# Reading a nanobody's grip on a HigA-family antidote protein

The surface in question is a largely greasy patch on a small, mostly helical bacterial protein, edged with acidic residues. The target is an addiction module antidote protein of the HigA family, the antitoxin half of a toxin–antitoxin pair. The binder covering the patch is a nanobody, a single antibody domain that reaches out with loops called CDRs. Every structure and every effect on binding described here is computed by a structure prediction model, not measured in a laboratory.

Target sequence: MDKELADIHPGEILFEDFLKPMNLSAYKLAKDTKIDPKRISDIVHGRRAISVDTALRFSQYFGNSAEFWLNIQNHFDLEQKKKELKKELKEIRRFIPIEKAS

Starting nanobody sequence: QVKLQESGGGLVQPGESLTLSCAVSVRLLIPDTMGWYRQAPGKQREMVASITDGGSTNYLDSVKGRFTVSRDNTKNTVKLQMNSLKPEDTAIYYCNARIELFGTVLEYWGQGTQVTVSS

Structure prediction before any mutation:
């Protein structure tokens, strides 16, 4: 589950597994959570990250944890950045501590 | 709106069979575990059967050999085949789905379906 979701925008999860099954419009979500409708639209379309503020509001609204939303966002951002930085990360050598007594 | 929809409950005679079915309205968040719980009047809810997305099953001892849980991962449905029903199986049966994701858990419950086995 976790690995397969890392390439999916958090907004797609919001739309496909929350809004769509609940027959809930993005506009109603925005009104009920008091978030600007443009921000909800941007999240759903993958143009905006789920912030801590938004995660807390979604948590209160849907009844899941704020960590659920933030962890989905974090894993997506991490996988995107890994792809962007692949060559750069390979140039960083692993720190190997010298085991001398303190 | 309810994400789980149970069906298949009813009134039957001892020794008869029922099939319970439940669908989860998710596309991307495939449940790690789906299953069935039951609650008889005045008793605590108890796990009856569970099945992972990989097909591993677990059963309440008193139903082993009589009940079979199965799931269809493409439709996110879980079924409970209940054979050789006894009056003791009379309860409200609840569908359950658990999604464990990045150290958090989403858990969904159905509204329940009544199964009554005449005494």
């Amino acid at each position: 589950m976790d690995k397969e979701l890392a390439d999916i925008h958090p907004g797609e999860i919001l739309f496909e597994d929350f809004l769509k099954p609940m027959n809930l419009s993005a506009y109603k979500l925005a009104k009920d959570t008091k978030i600007d409708p443009k921000r909800i639209s941007d999240i759903v379309h993958g143009r905006r990250a789920i912030s801590v503020d938004t995660a807390l509001r979604f948590s209160q609204y849907f009844g899941n944890s704020a960590e659920f939303w933030l962890n989905i966002q974090n894993h997506f951002d991490l996988e995107q950045k890994k792809k962007e930085l692949k060559k750069e990360l390979k140039e960083i050598r692993r720190f190997i501590p010298i085991e001398k007594a303190s | 709106q309810v994400k789980l929809q149970e069906s298949g409950g009813g009134l039957v005679q001892p020794g008869e069979s029922l099939t319970l079915s439940c669908a989860v309205s998710v596309r991307l968040l495939i449940p790690d575990t789906m299953g069935w719980y039951r609650q008889a009047p005045g008793k605590q809810r108890e796990m009856v059967a569970s099945i992972t997305d990989g097909g591993s099953t677990n059963y309440l001892d008193s139903v082993k050999g009589r009940f079979t849980v199965s799931r269809d991962n493409t439709k996110n449905t879980v079924k409970l085949q209940m054979n050789s029903l006894k009056p003791e199986d009379t309860a409200i049966y609840y569908c359950n789905a658990r999604i464990e994701l990045f150290g958090t858990v989403l858990e969904y419950w159905g509204q329940g379906t009544q199964v009554t086995v005449s005494s």

Numbering simply runs along each chain, so it won't match standard antibody schemes.

On the target, the greasy part of the patch includes Leu5, Ile13, Phe18, Phe68 and Ile72, while Glu12, Glu16 and Asp17 supply negative charge. In the starting model, two binder loops do most of the work. CDR1 lays Leu28 and Leu29 along the target's Ile13 and Asp17, and its Arg27 forms salt bridges with Glu12 and Glu16. CDR3 brings Leu101, Phe102, Thr104 and Leu106 to the region around Phe68 and Asn71. This nanobody is the first template. A variant replaces the template only if it is predicted to bind better.

## V26Y + Y108F

Problem: Val26, in CDR1, becomes tyrosine, and Tyr108, at the end of CDR3, becomes phenylalanine. Does the V26Y + Y108F variant weaken or strengthen the predicted association of the binder with the target?

Solution: It weakens it, according to the prediction, and the template stays. Val26 rests against the target's Asp17, while Tyr108 only grazes Phe18. The model finds no reliable placement for the variant, so there are no new contacts to read. A bulky ring may fit poorly where a small valine sat, but with two changes together the blame can't be assigned.

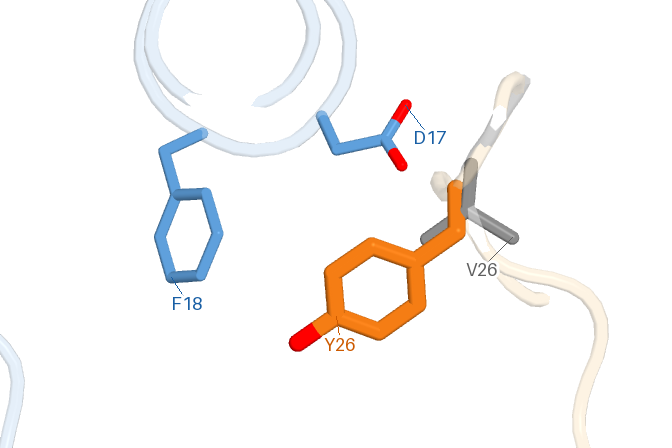
Close-up of V26Y near the target's Asp17 and Phe18, with the old side chain in gray, the new one in orange and the target's residues in blue. In every panel, a dashed line is a polar contact in that particular model; the description keeps to bonds found in a majority of the models.

## R27Y + L106V

Problem: Arg27 in CDR1 becomes tyrosine, and Leu106 in CDR3 becomes valine. Should I expect this pair to leave predicted binding to the target intact, or change it?

Solution: Change it, and much for the worse by the model's estimate, so the template stays. Arg27 pairs its positive charge with the target's Glu12 and Glu16, and its backbone hydrogen-bonds to Asp17. Leu106 leans on Asn64 and Phe68. The variant has no dependable modelled pose. Tyrosine can't form those salt bridges, which may matter, but the shorter valine could contribute too.

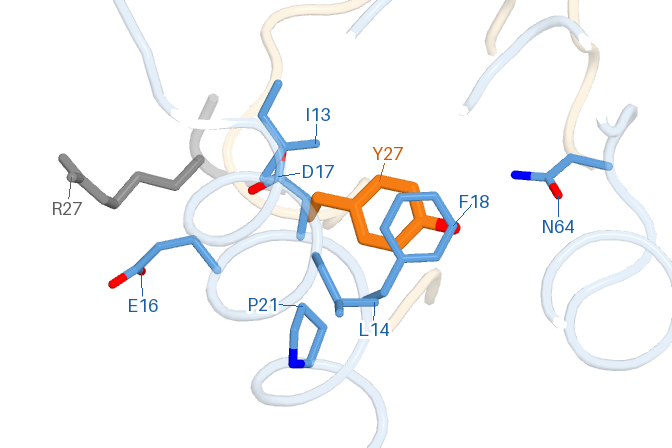
Close-up of R27Y, laid onto the earlier design's pose, with target residues including Glu16, Asp17 and Phe18.

## L28Y

Problem: Leu28 in CDR1 becomes tyrosine, on its own. Could you say whether, after L28Y, the binder is predicted to attach to the target better than before?

Solution: No, it is predicted to attach less well, and the template is unchanged. Leu28 packs against Ile8, Glu12, Ile13, Glu16 and Asp17 on the target. Tyr28 keeps the first three, hydrogen-bonds to Asp17 and pairs backbone to backbone with Ala6. But the whole pose shifts: Val26 leaves Asp17, and Arg27 loses both its salt bridge with Glu16 and its backbone bond to Asp17. The new bonds probably don't repay those losses.

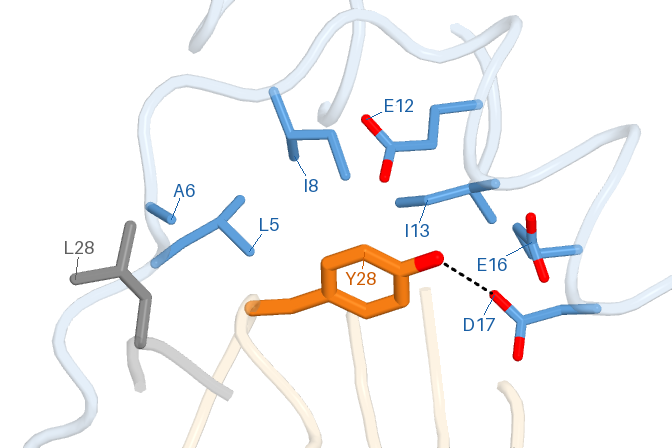
Close-up of L28Y, with the old binder laid onto the new pose, near target residues including Ala6, Glu12, Ile13 and Asp17.

## R27N + T104F

Problem: Arg27 in CDR1 becomes asparagine, and Thr104 in CDR3 becomes phenylalanine. Does the R27N + T104F variant weaken or strengthen the modelled association with the target?

Solution: It weakens it greatly, the model predicts, and the template stays. The complex no longer settles into a trustworthy arrangement. Asparagine is polar but uncharged, so it can't replace arginine's salt bridges with the target's Glu12 and Glu16. Thr104 touches Glu67 and Phe68, where a large ring may be hard to seat. Either change could be responsible, or both.

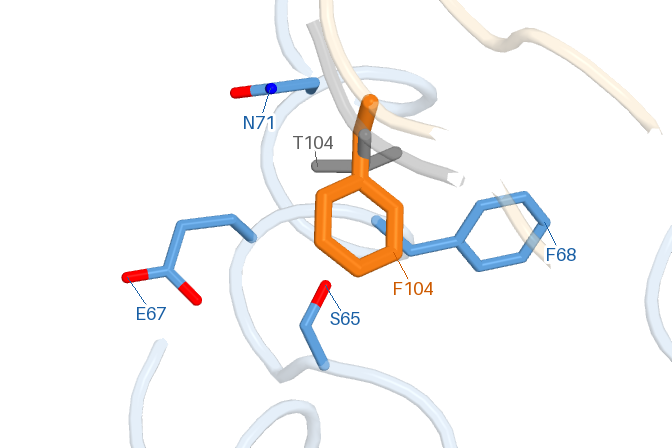
Close-up of T104F, laid onto the earlier design's pose, near the target's Ser65, Glu67, Phe68 and Asn71.

## L101P

Problem: Leu101, in CDR3, becomes proline. Should I expect L101P to leave predicted binding to the target intact, or change it?

Solution: Change it, for the better, the prediction says, and L101P becomes the new template. The contacts alone would suggest otherwise. Leu101 packs on the target's Met1, Asp2, Leu5, Phe68 and Ile72, and Pro101 keeps only Phe68. Next door, however, the binder's Phe102 gains Leu5 and Ala6. Proline stiffens a backbone, so it may help hold the loop in a shape that suits Phe102, though the contacts don't prove this.

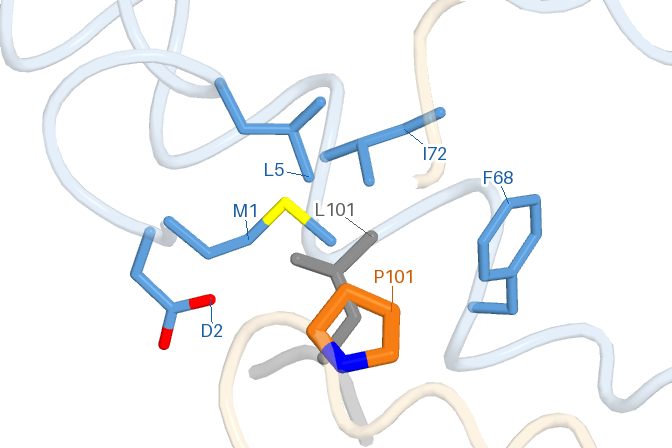
Close-up of L101P near the target's Met1, Asp2, Leu5, Phe68 and Ile72.

## L28Y + L106Y

Problem: On the template with Pro101, Leu28 in CDR1 and Leu106 in CDR3 both become tyrosine. Could you say whether the binder is now predicted to attach to the target better than before?

Solution: No, about as before in the model's ranking, so neither change is carried forward. Yet the contacts look richer. Tyr28 keeps most of leucine's packing and its backbone bond to Asp17, and adds a hydrogen bond to Glu12. Tyr106 keeps Asn64 and Phe68 and reaches Phe18, while the binder's Thr104 gains a hydrogen bond to Asn71. These contacts don't explain why the ranking fails to move.

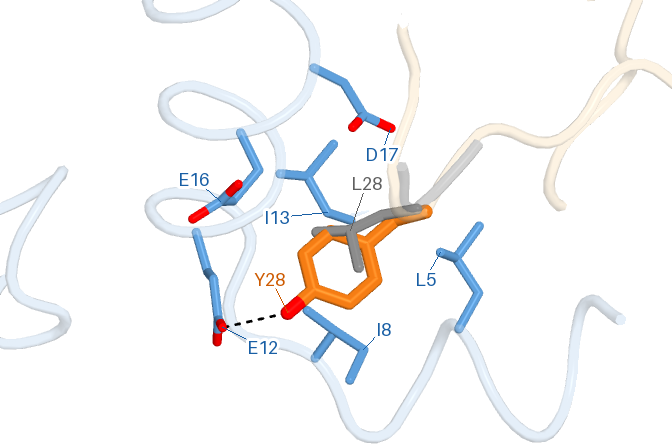
Close-up of L28Y, paired here with L106Y, near target residues including Ile8, Glu12, Glu16 and Asp17.

## L28Y + Y108V

Problem: Leu28 again becomes tyrosine, this time while Tyr108 in CDR3 becomes valine. Does the L28Y + Y108V variant weaken or strengthen the predicted association of the binder with the target?

Solution: It strengthens it, by the model's reckoning, and both changes join the template. Tyr28 again packs on Ile8, Glu12, Ile13 and Glu16, with a hydrogen bond to Glu12. Tyr108 grazed Phe18, and Val108 has no steady contact with the target at all. Pro101 picks up Ile72, while the Lys3 side chain loses its bond to the backbone of Asp17 and Leu106 loses Asn64. The polar bond to Glu12 may help, but the two changes can't be separated here.

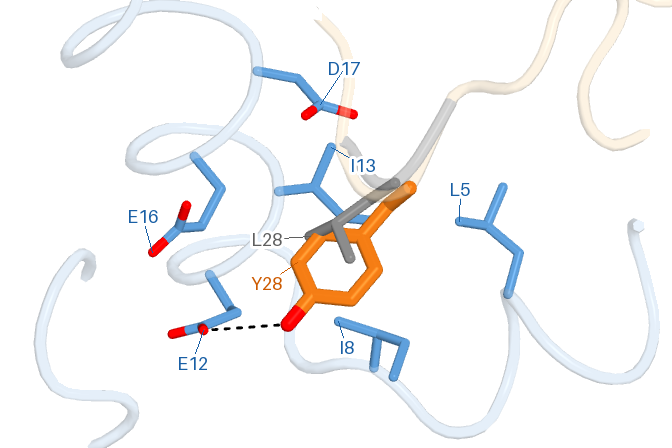
Close-up of L28Y, paired here with Y108V, near target residues including Ile8, Glu12, Ile13 and Asp17.

## L106Y

Problem: Leu106 in CDR3 becomes tyrosine, on the template that now holds Tyr28, Pro101 and Val108. Should I expect L106Y to leave predicted binding to the target intact, or change it?

Solution: Change it, for the better, in the model's view, and Tyr106 enters the template. Leu106 touches only Phe68, whereas Tyr106 spans Phe18, Asn64 and Phe68. Elsewhere on the binder, Val2 reaches Phe18, Ile30 reaches Met1, and Thr104 trades packing on Asn71 for a hydrogen bond to it. Phe102 gives up its backbone bond to Asn71. A larger aromatic side chain plausibly suits a spot lined by two target phenylalanines.

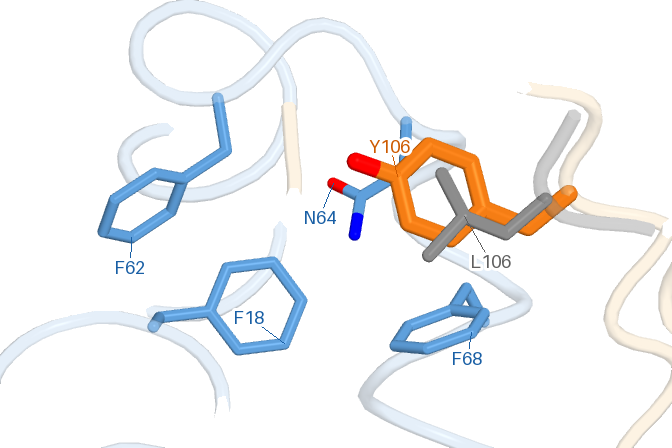
Close-up of L106Y near the target's Phe18, Phe62, Asn64 and Phe68.

## D32Y

Problem: Asp32, at the far end of CDR1, becomes tyrosine. Could you say whether, after D32Y, the binder is predicted to attach to the target better than before?

Solution: No, it is predicted to attach far less well, and the template stands. Asp32 comes only marginally near the target's Met1, so little direct contact is at stake. Even so, the model can't place the variant with any certainty. The contacts don't explain so large a drop. It is a reminder that a residue can matter without touching its partner.

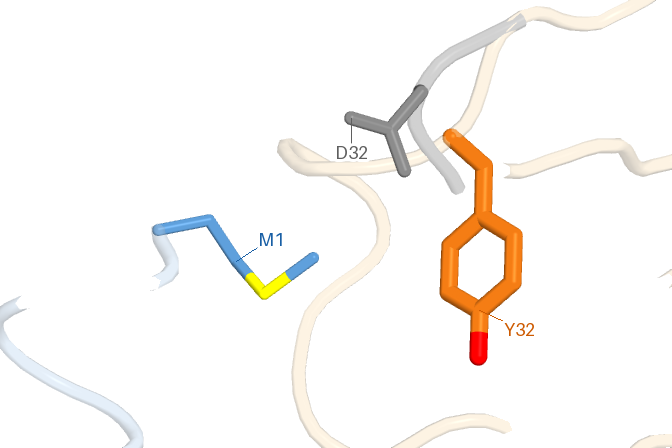
Close-up of D32Y, laid onto the earlier design's pose, near the target's Met1.

## F102M

Problem: Phe102, in the middle of CDR3, becomes methionine. Does the F102M variant weaken or strengthen the modelled association of the binder with the target?

Solution: It weakens it severely, the model predicts, so Phe102 stays. This ring packs on Asp2, Leu5, Ala6, Asn71, Ile72 and His75 of the target, and the residue's backbone bonds to Asp2. With methionine, no convincing pose emerges. Methionine is greasy too, so hydrophobicity alone seems not to be enough; the flat, rigid ring is probably what counts.

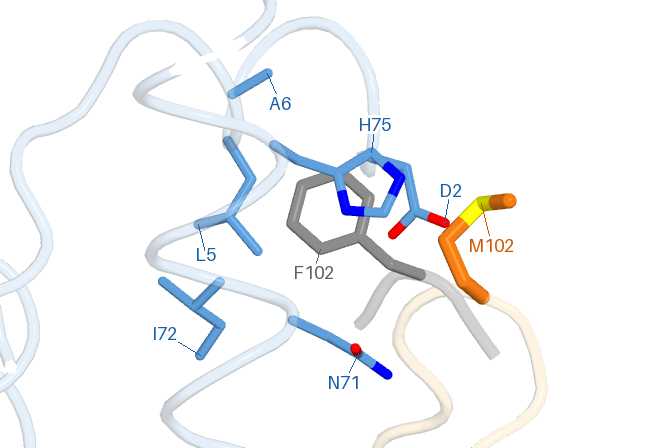
Close-up of F102M, laid onto the earlier design's pose, near target residues including Leu5, Ala6, Ile72 and His75.

## F102H + Y106L

Problem: Phe102 becomes histidine, and Tyr106 returns to leucine, both in CDR3. Should I expect the pair to leave predicted binding to the target intact, or change it?

Solution: Change it, much for the worse by prediction, and the template holds. The model again offers no pose worth reading. Here the two changes can be partly untangled: Y106L alone would merely restore the previous template, which had a readable pose and ranked only plainly lower. Histidine at 102 is therefore the likelier culprit. It has a ring, but a more polar one, perhaps ill at ease among the target's Leu5, Ala6 and Ile72.

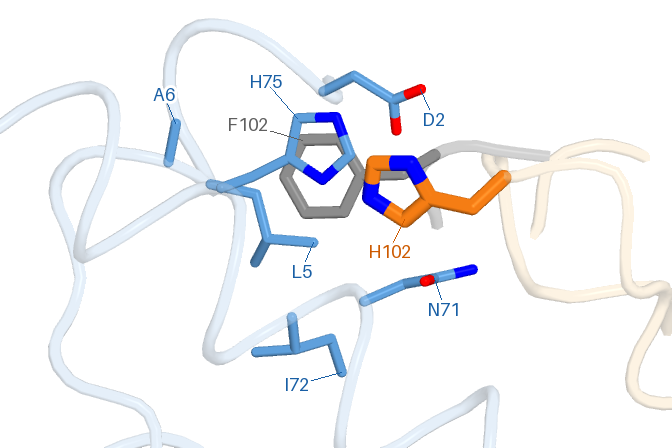
Close-up of F102H, laid onto the earlier design's pose, near target residues including Asp2, Leu5, Asn71 and Ile72.

## Y28L

Problem: Tyr28 in CDR1 goes back to leucine, with everything else in the template kept. Could you say whether the binder is now predicted to attach to the target better than before?

Solution: No, less well, the model says, and Tyr28 remains. Leu28 packs on the same five target residues as Tyr28 and keeps the backbone bond to Asp17. What disappears at this position is the hydrogen bond to Glu12, since leucine has no polar group to offer. Lys3 also leaves Pro21, and Thr104 swaps its hydrogen bond to Asn71 for packing. In this template, the polar end of tyrosine seems to earn its place.

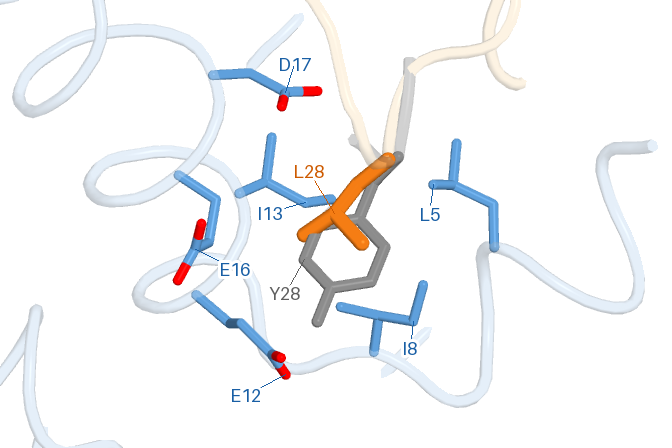
Close-up of Y28L near target residues including Ile8, Glu12, Ile13 and Asp17.

## T104Y

Problem: Thr104 in CDR3 becomes tyrosine. Does the T104Y variant weaken or strengthen the predicted association of the binder with the target?

Solution: It weakens it greatly, in the model's estimate, and threonine stays. Thr104 packs on Glu67 and Phe68 and hydrogen-bonds to Asn71. Tyr104 still touches Glu67 and packs on Asn71, but it loses Phe68 and the hydrogen bond, while Val2 loses Phe18. The extra bulk probably costs more than it brings.

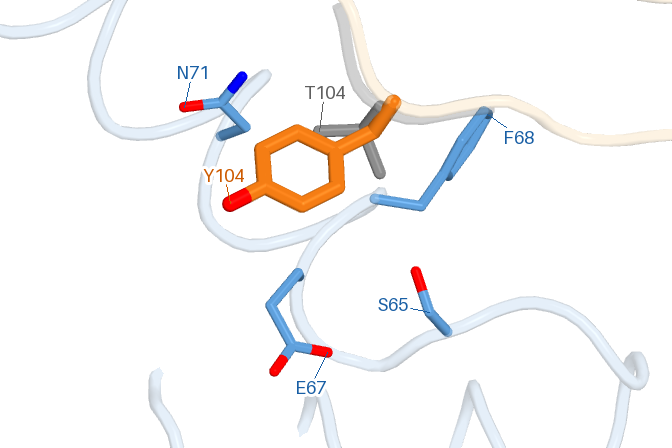
Close-up of T104Y near the target's Ser65, Glu67, Phe68 and Asn71.

## E100R

Problem: Glu100, early in CDR3, becomes arginine, reversing its charge. Should I expect E100R to leave predicted binding to the target intact, or change it?

Solution: Change it, and far for the worse, according to the model; the template is kept. Glu100 makes only fleeting contact with the target's Met1 and Asp2. A positive charge near Asp2 might even sound helpful, yet the model reaches no firm pose. The contacts offer no explanation.

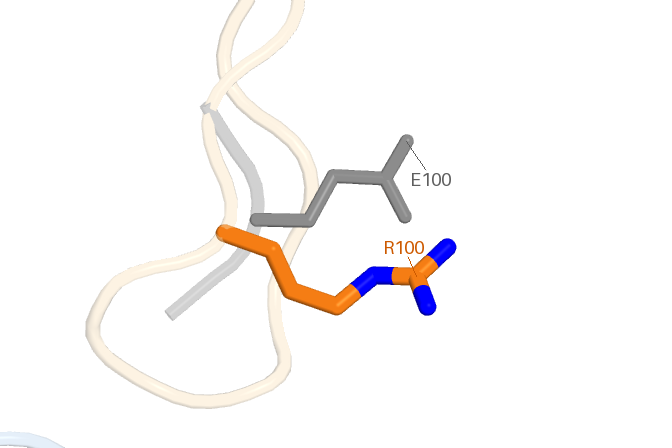
Close-up of E100R, laid onto the earlier design's pose, with no target residue close enough to be drawn.

## R27Y

Problem: Arg27 in CDR1 becomes tyrosine, now without a companion change. Could you say whether, after R27Y, the binder is predicted to attach to the target better than before?

Solution: No, far less well by prediction, so arginine stays. In this template Arg27 packs on Glu16 and forms a salt bridge with it, and its backbone bonds to Asp17. The variant yields no pose to rely on. Tyrosine carries no positive charge to answer Glu16, which is the likely reason, and this time no second change clouds the picture.

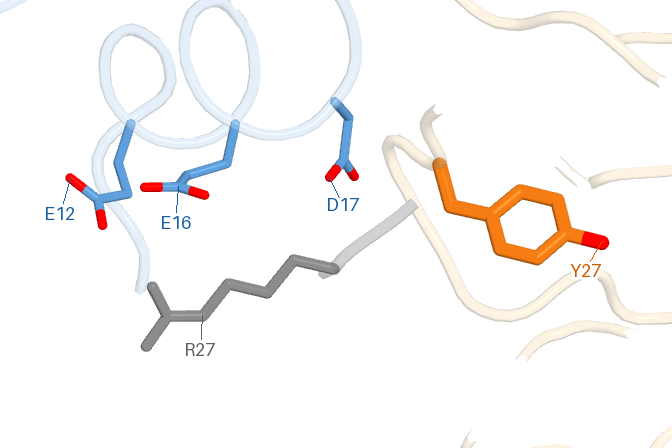
Close-up of R27Y, laid onto the earlier design's pose, near the target's Glu12, Glu16 and Asp17.

## L29N

Problem: Leu29, in the heart of CDR1, becomes asparagine. Does the L29N variant weaken or strengthen the modelled association of the binder with the target?

Solution: It weakens it drastically, the model predicts, and Leu29 is retained. Leu29 nestles among Leu5, Ile13, Asp17, Phe18 and Phe68, mostly greasy target residues. With asparagine, the predicted complex loses its definition. A polar side chain is probably a poor match for such company.

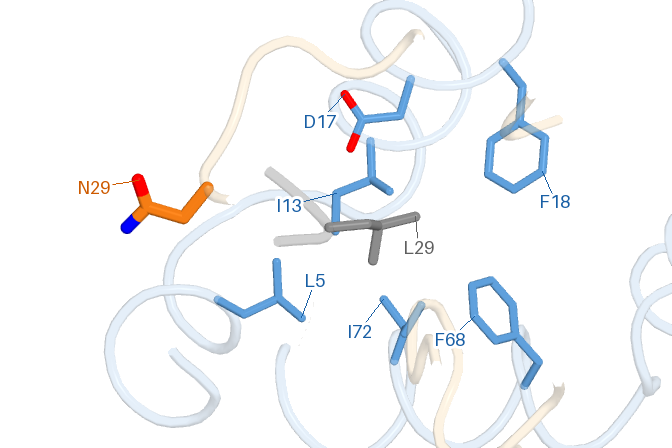
Close-up of L29N, laid onto the earlier design's pose, near target residues including Leu5, Ile13, Phe18 and Phe68.

## G103S

Problem: Gly103, between Phe102 and Thr104 in CDR3, becomes serine. Should I expect G103S to leave predicted binding to the target intact, or change it?

Solution: Leave it intact, as far as the model can tell, and the template keeps its glycine. Either residue only brushes the target's Asp2. Around it, Phe102 gains a backbone bond to Asn71, while Ile30 loses Met1 and Thr104 exchanges its hydrogen bond to Asn71 for packing. These gains and losses may roughly cancel.

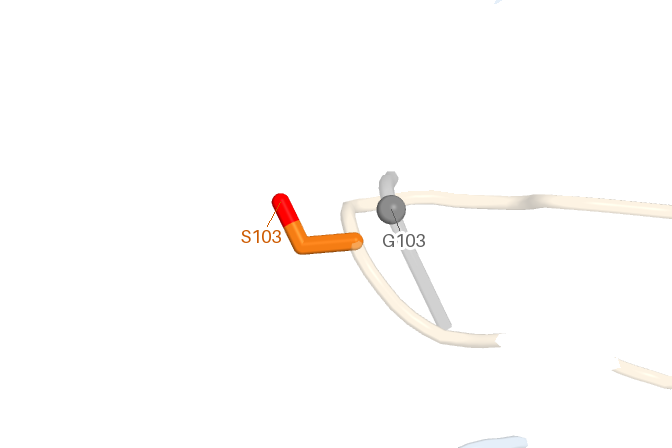
Close-up of G103S, with no target residue close enough to be drawn.

## The design that remains

The last template is the best overall: the starting nanobody with L28Y + L101P + L106Y + Y108V. It is predicted to bind far better than the start, with a confidently modelled interface.

Final nanobody sequence: QVKLQESGGGLVQPGESLTLSCAVSVRYLIPDTMGWYRQAPGKQREMVASITDGGSTNYLDSVKGRFTVSRDNTKNTVKLQMNSLKPEDTAIYYCNARIEPFGTVYEVWGQGTQVTVSS

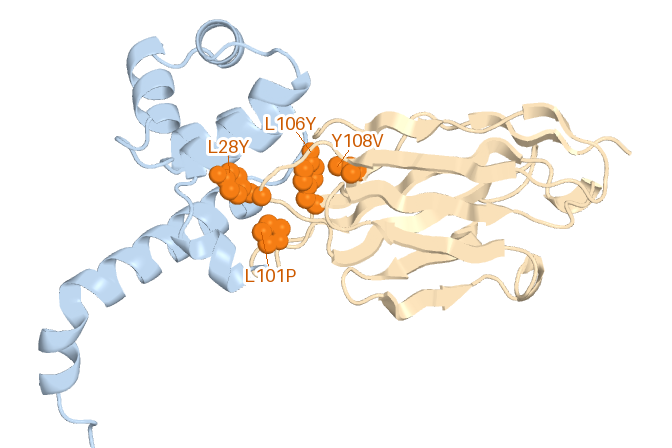
The whole final complex, with the target in pale blue, the binder in pale orange and the side chains that differ from the start as orange spheres.

## What this target wants from a binder

The predictions favor a CDR1 that answers both characters of the surface. Position 27 wants a positive charge facing the target's Glu16; tyrosine alone fails there, and asparagine fails in company. Position 29 wants a greasy side chain among Leu5, Ile13, Phe18 and Phe68, not a polar one. Position 28 favors tyrosine, which can both pack and bond to Glu12, but only in the later template: in the starting design, the same change is predicted to hurt.

In CDR3, position 102 appears to need phenylalanine itself, since neither methionine nor, probably, histidine replaces it. Position 104 favors a small, polar threonine beside Phe68 and Asn71, and large rings look risky. Position 106 favors tyrosine against Phe18 and Phe68, though its benefit shows only once Val108 is present. Proline at 101 helps despite making fewer contacts of its own. Valine at 108 may help too, but it was never tested alone.

Finally, be wary of changing Asp32 or Glu100. They hardly meet the target, yet the model penalizes both replacements heavily. Gly103 seems more tolerant, at least of serine, and the case against a larger residue at position 26 remains unsettled.